# Shaping a minibinder for a Pseudoalteromonas DUF2141 protein

The target is a DUF2141 domain-containing protein from Pseudoalteromonas, or possibly one domain of it: MNTFTRLTTAMITLSSMALSAQAAQLNINLNNVKENQGTIKVAVYDSAKGMKQYQAFEVLEQKADAEQLTFTVMDLAHGDYAVMVYQDLNGDGKLGRNLMGIPNEPYGFSNNPRLMGPPKFAQLAVNVSDTHISTNIELR

The starting design is a 65-residue minibinder: EKIVERTYLFWFEVDDKGNEVMRNFLFYSNEKGRILLIKEWVQDEEDPDKYRVIWYDPDDKIVAQ

Computed backbone of the complex, before any changes:
Amino acid sequence: MNTFTRLTTAMITLSSMALSAQAAQLNINLNNVKENQGTIKVAVYDSAKGMKQYQAFEVLEQKADAEQLTFTVMDLAHGDYAVMVYQDLNGDGKLGRNLMGIPNEPYGFSNNPRLMGPPKFAQLAVNVSDTHISTNIELR
Amino acid sequence: EKIVERTYLFWFEVDDKGNEVMRNFLFYSNEKGRILLIKEWVQDEEDPDKYRVIWYDPDDKIVAQ
């Protein structure tokens, strides 16, 4: 009689992933949009590494049909997210090669930081920890 | 002319290889808003944590790197 009672203790705590998969919603409220000019482009990053490598978690686009616009990101895991926004007034997506002639295109970042150089993720981080989180971004 | 204001500006563009890149600038201006000097951070191609700095005059001519 051979009794092999090899009890494999599978740690099942990961099956509680359904609890950690709470669908959160991030509302991105934009102010100071130049109405009826081009397209608003939004990039959302979920890590410092992704932001440094321009690997957006989510990209969103709307026509600039109002001075105030809202973008909604659904089904977010809890965590920190950084948001970058610009208004592409002429639709070419290019920097003018003459810096004196650079278009005055509105832009913004989550938390509306006063930047003196490339942003860091921590400066932009919005903590999504409830089912509905809003961030207000002032385009400038 | 005296620098009294600094303005940060960024945008995304597609490079010659089709990659999306962010360009980062700091504009230095006088009290009348005239741009006197421009600083750009250029991310290293191999190390995203490294930047080199390029300085431009108002005519987009490189004056220091």

All structures and effects on binding described here are computed predictions, not laboratory measurements.

## The binder's strands and the loop at position 60

The first candidate carries Arg23→Met/Leu26→Trp/Ile35→Phe. On the binder's second strand, Arg23 lies near the like-charged target Arg97 and Leu26 rests against target Met116, while loop residue Ile35 grazes target Met100. Predicted affinity is far lower than for the starting design. The binder can no longer be placed reliably, and no single mutation can be blamed.

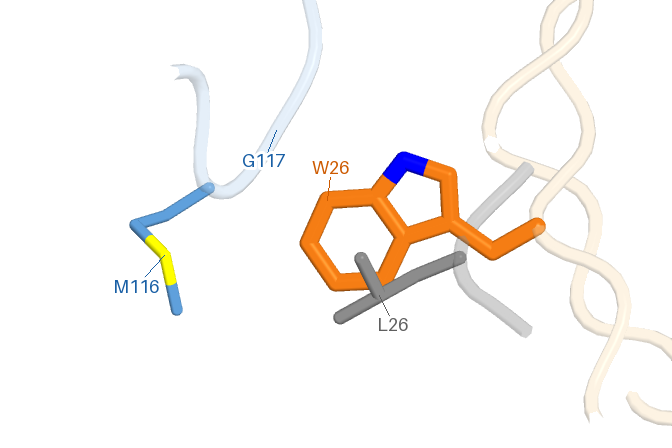
Leu26→Trp beside target Met116 and Gly117, with the old side chain gray, the new one orange and target residues blue. Throughout, dashed lines are the polar contacts of just the one model drawn; the text follows the consensus of the predictions, so the two can differ.

Asp60→Tyr changes a binder loop residue that touches target Leu99 and hydrogen-bonds to its backbone. Predicted affinity is about the same, so the starting design stays. The tyrosine bonds to the backbone of target Gly101 instead, perhaps an even trade.

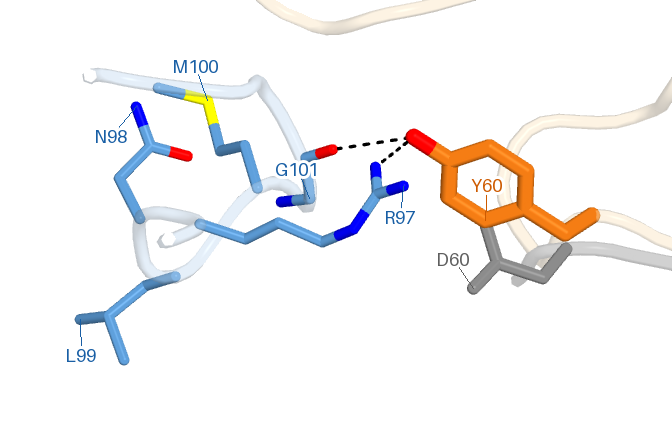
Asp60→Tyr beside the target stretch from Arg97 to Gly101.

Next comes Tyr8→Trp on the first strand. Binder Tyr8 makes a backbone hydrogen bond to target Tyr107 and nestles among target Phe109, Leu115, Gly117 and Pro118. The modelled interaction gets weaker, with no dependable binding arrangement. The larger double ring may not fit this closely surrounded site.

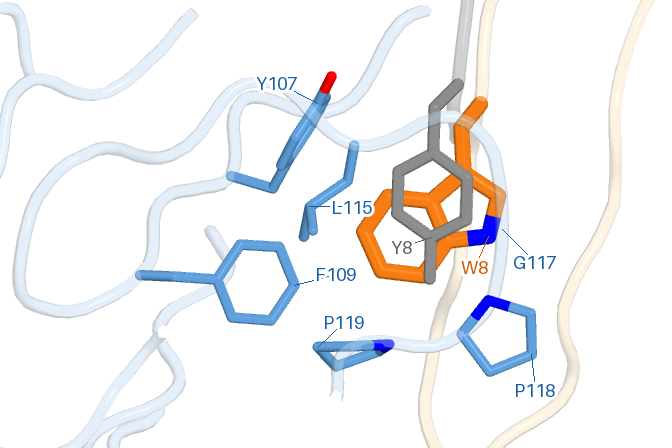
Tyr8→Trp among target Tyr107, Phe109, Leu115 and Pro118.

Asp60→Gln offers a longer, neutral side chain where the aspartate meets target Leu99. Predicted affinity is essentially unchanged, and Asp60 stays. Glutamine keeps the hydrogen bond to the Leu99 backbone, suggesting that the negative charge is dispensable.

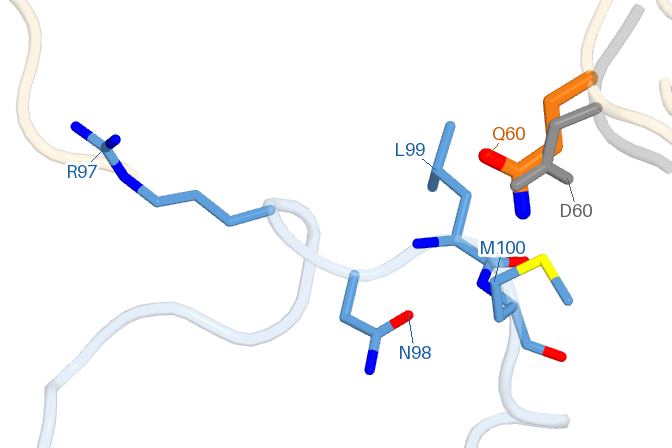
Asp60→Gln near target Asn98, Leu99 and Met100.

Arg23→Glu reverses the binder charge that sits close to target Arg97. Predicted affinity decreases, and the binder's placement becomes uncertain. Opposite charges would ordinarily attract, so the contacts do not explain this result.

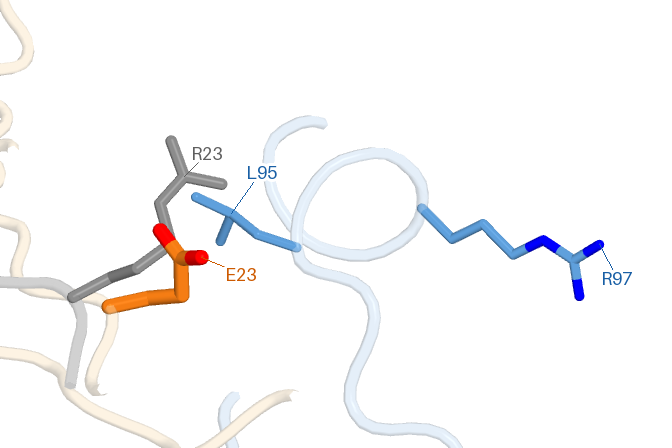
Arg23→Glu near target Leu95 and Arg97.

## Around target Leu95 and Tyr54

Trp11→Leu shrinks a first-strand residue that lies against target Leu95 and Ile102. The modelled interaction gets far stronger, making this the best design so far. Leucine itself only brushes target Tyr86, but binder Tyr8 now presses against target Tyr107, and binder Val14 forms a backbone-to-backbone hydrogen bond with target Gly93. Binder Phe12, Met22 and Phe27 lose contact with target Tyr54, Pro119 and Ile102, respectively. Removing bulk probably lets the first strand settle better against the target.

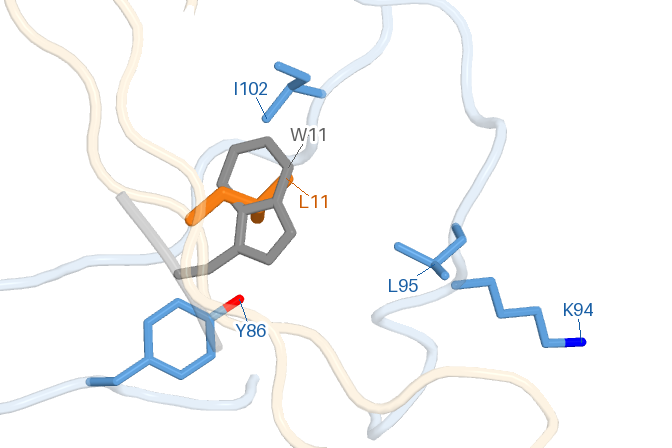
Trp11→Leu among target Tyr86, Lys94, Leu95 and Ile102.

With Leu11 carried forward, the next candidate adds Asn24→Gly/Ile38→Phe/Gln43→Asp. Binder Asn24 touches target Pro118, Ile38 touches target Leu99, and Gln43 hydrogen-bonds to the backbone of target Lys52. Predicted affinity decreases sharply, and no trustworthy complex emerges. Glycine could loosen the strand, phenylalanine could crowd its neighbours, or aspartate could forfeit the hydrogen bond, but these effects cannot be separated.

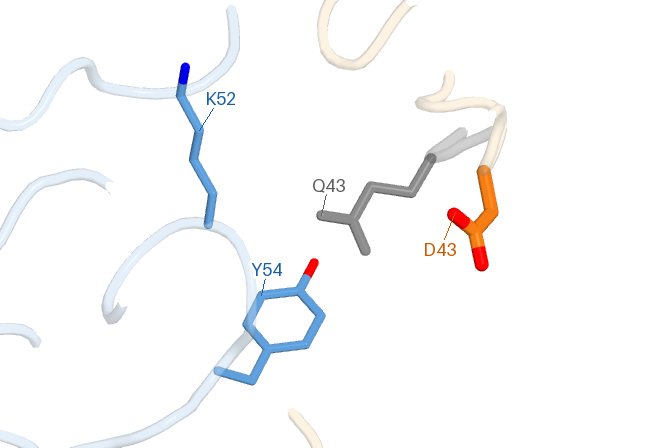
Gln43→Asp near target Lys52 and Tyr54, with the variant overlaid on the earlier design's pose.

Val21→Arg alters a second-strand residue that has no consistent contact with the target. Predicted affinity is higher, and Arg21 joins Leu11 in the best design so far. The arginine only skims target Tyr54, yet binder Met22 gains a backbone hydrogen bond to that residue, and binder Asp16 forms a salt bridge with target Lys94. The bond from binder Val14 to target Gly93 disappears. The benefit seems to come largely through neighbouring residues.

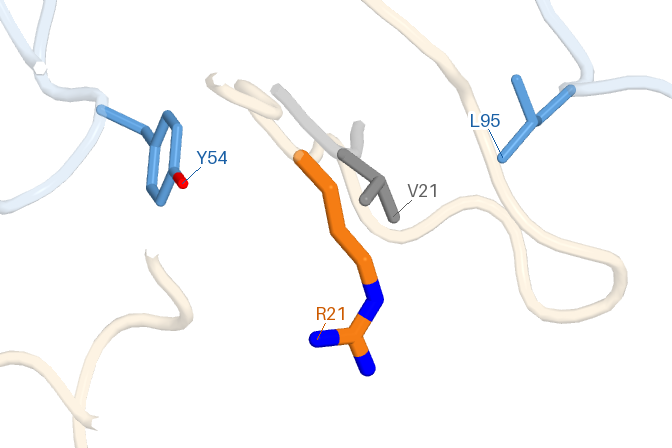
Val21→Arg near target Tyr54 and Leu95.

Glu13→Tyr replaces a first-strand residue that now leans on target Lys94 and hydrogen-bonds to the backbone of target Leu95. The modelled interaction gets weaker. Tyrosine lies against Leu95 without the hydrogen bond, which appears to be a poor exchange in this setting.

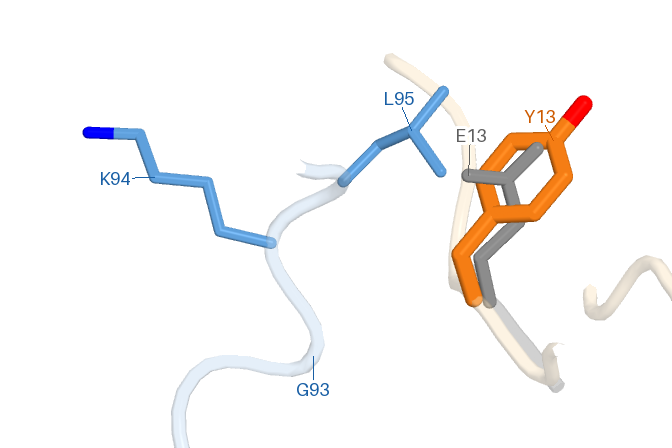
Glu13→Tyr beside target Gly93, Lys94 and Leu95.

The same mutation appears in Arg6→Ala/Glu13→Tyr/Phe27→Leu. Binder Glu13 engages target Lys94 and Leu95, while Arg6 makes only light contact with target Met116, as Phe27 does with target Leu99 and Ile102. Predicted affinity is lower than for the best design so far. Ala6 still grazes Met116 and Tyr13 meets Leu95, but Leu27 has no lasting partner. The binder also loses its Asp16 salt bridge and Met22 hydrogen bond. Since Tyr13 alone is unfavorable, the role of the other two mutations is unclear.

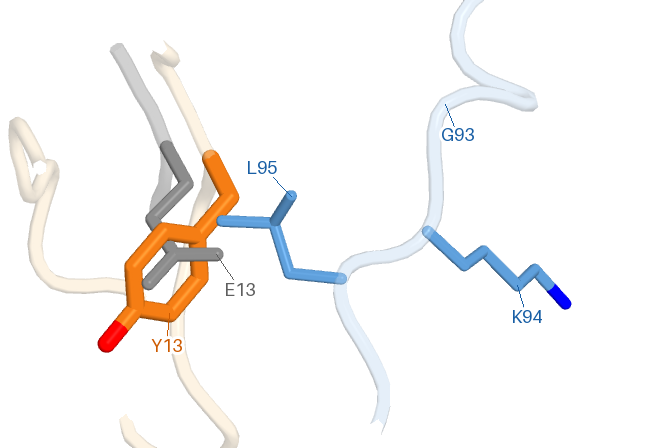
Glu13→Tyr, within the triple mutation, beside target Gly93, Lys94 and Leu95.

Leu11→Ile moves the branch point of a side chain that, in the best design so far, contacts target Leu95. Predicted affinity holds roughly level, and leucine is retained. Isoleucine makes no persistent target contact and the binder's Asp16 salt bridge is lost. Avoiding bulk may matter more at position 11 than making a particular contact.

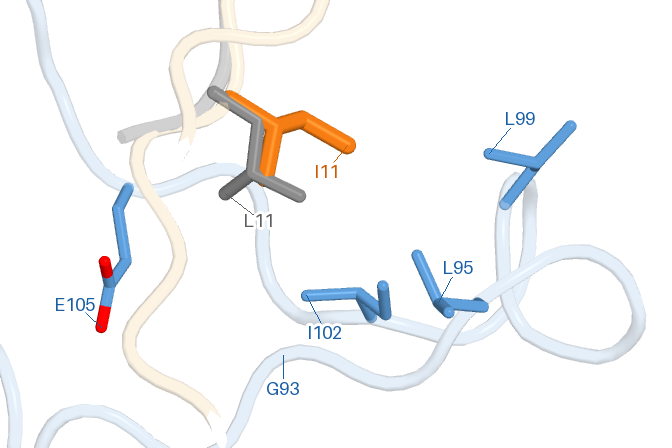
Leu11→Ile near target Gly93, Leu95 and Ile102.

## The target loops around Pro118 and Lys94

Trp41→Thr changes a third-strand residue whose rings cover target Met116, Gly117 and Pro118. The modelled interaction gets much weaker, and the binder finds no well-defined position. A small polar side chain probably cannot replace the broad, flat surface that tryptophan offers this loop.

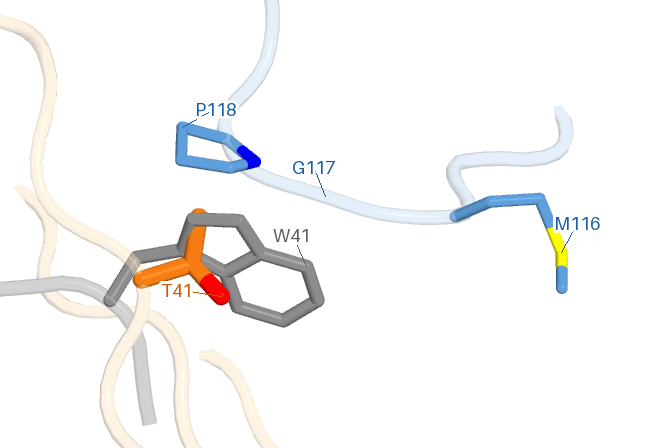
Trp41→Thr beside target Met116, Gly117 and Pro118.

Asp15→Leu removes a first-strand charge that only just reaches target Lys94. Predicted affinity decreases. Leucine finds no stable partner, and binder Leu9 loses contact with target Ile102. The aspartate may supply a loose electrostatic attraction that a hydrophobic residue cannot.

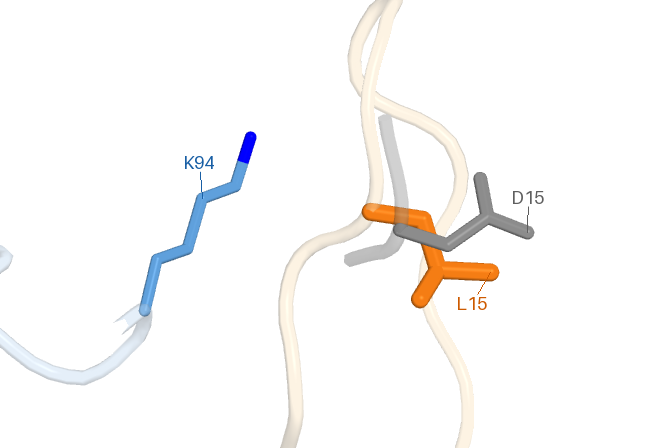
Asp15→Leu near target Lys94.

## The target's aromatic strand and the patch at Leu99

In Tyr8→Ile/Phe10→Ile/Glu20→Trp, two binder rings are removed and another aromatic residue is added. Tyr8 contacts target Tyr107, Leu115 and Gly117, Phe10 sits against target Tyr107 and Phe109, and Glu20 grazes target Tyr54. Predicted affinity is far lower. Ile8 keeps only faint contacts and lacks the backbone hydrogen bond, while Ile10 retains both partners. Trp20 spreads across target Lys41, Val42, Ala43, Met84 and Tyr86, but binder Met22 lets go of Tyr54. The new contacts apparently fail to offset the losses.

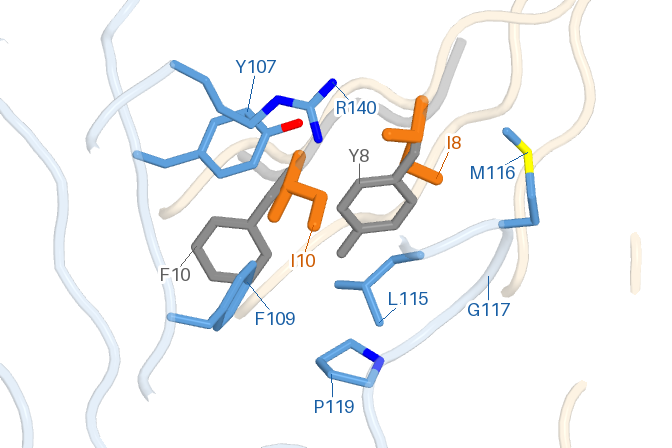
Tyr8→Ile/Phe10→Ile near target Tyr107, Phe109, Leu115 and Gly117.

Phe10→Ile alone isolates the change facing target Tyr107 and Phe109. Predicted affinity decreases steeply, so this mutation could account for much of the previous result. Isoleucine still touches both rings, but binder Tyr8 stops packing against Tyr107 and gains contacts with target Met116 and Gly117, while binder Leu9 loses target Ile102. A side chain that branches next to the backbone may seat this strand less well.

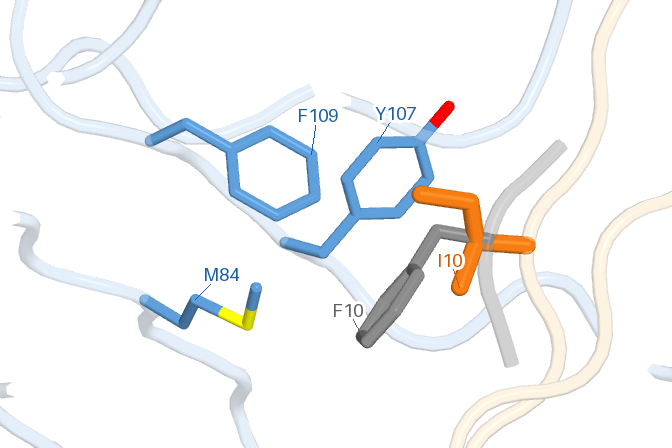
Phe10→Ile facing target Met84, Tyr107 and Phe109.

Asp60→Arg reverses the charge of the loop residue, which now touches target Asn98 and Leu99 and hydrogen-bonds to their backbones. The modelled interaction is about as strong as before, and Asp60 is kept. Arginine contacts target Met100 and bonds to its backbone instead. Each residue tried here finds a backbone partner, which may explain the tolerance.

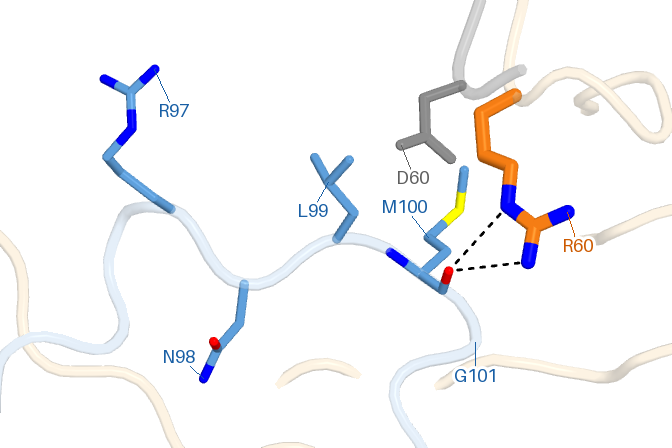
Asp60→Arg beside the target stretch from Arg97 to Gly101.

Arg6→Ala/Phe10→Pro/Glu13→Tyr changes three first-strand residues. Binder Arg6 brushes target Met116, Phe10 meets target Tyr107 and Phe109, and Glu13 engages target Lys94 and Leu95. Predicted affinity increases, and all three mutations are kept. Pro10 retains both aromatic partners, while Ala6 and Tyr13 lightly touch target Met116 and Gly93, respectively. Binder Tyr8 gains target Phe109, and binder Phe12 gains target Met84 and Phe109, although the Asp16 salt bridge is lost. Proline's compact ring may let its neighbours close in. The earlier candidate with Ala6 and Tyr13 also carries Leu27, however, so no comparison isolates proline.

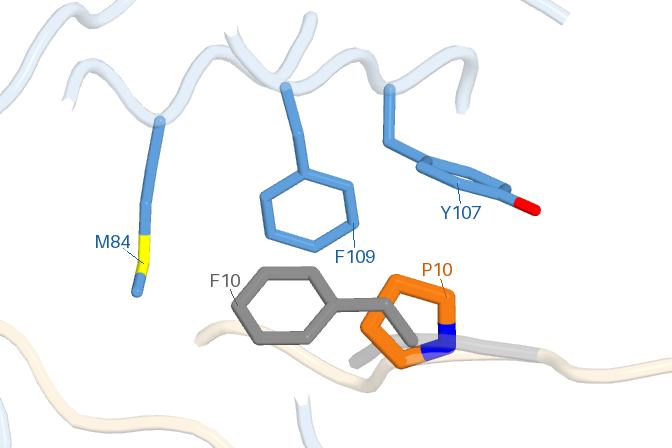
Phe10→Pro facing target Met84, Tyr107 and Phe109.

## The whole interface

The best design overall carries Arg6→Ala/Phe10→Pro/Trp11→Leu/Glu13→Tyr/Val21→Arg. Its interface is modelled with confidence, and its predicted affinity is far higher than that of the starting design.

Its sequence is: EKIVEATYLPLFYVDDKGNERMRNFLFYSNEKGRILLIKEWVQDEEDPDKYRVIWYDPDDKIVAQ

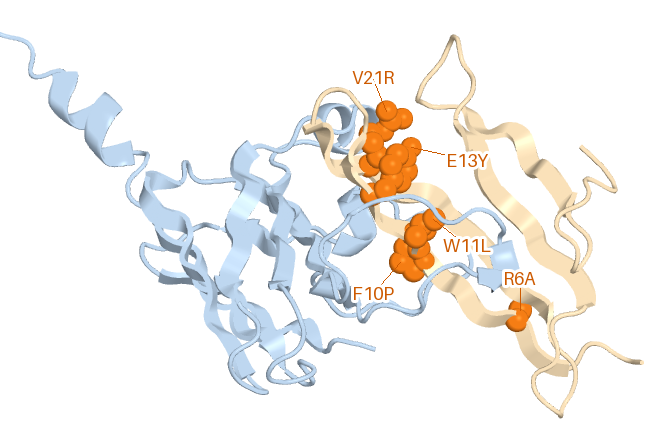
The final complex, with the target pale blue, the binder pale orange and side chains that differ from the start as orange spheres.

The predictions favor a binder that covers target Tyr107, Phe109 and the loop from Leu115 to Pro119 with closely fitting, mostly nonpolar side chains. That means tyrosine at binder position 8, with its backbone hydrogen bond, and a broad tryptophan at 41, supported by Phe12 and Met22. Position 10 suits phenylalanine, or proline in the company of Ala6 and Tyr13.

Near target Leu95, the predictions prefer a medium aliphatic residue, leucine or isoleucine, at binder position 11. Beside target Tyr54, they prefer arginine to valine at 21. Binder position 60 accepts varied side chains capable of hydrogen bonding.

The changes to avoid, by these predictions, are tryptophan at binder position 8 or 11, isoleucine at 10, leucine at 15, glutamate at 23, threonine at 41, and tyrosine at 13 as a lone mutation. How a side chain seats its whole strand appears to matter as much as what it touches itself.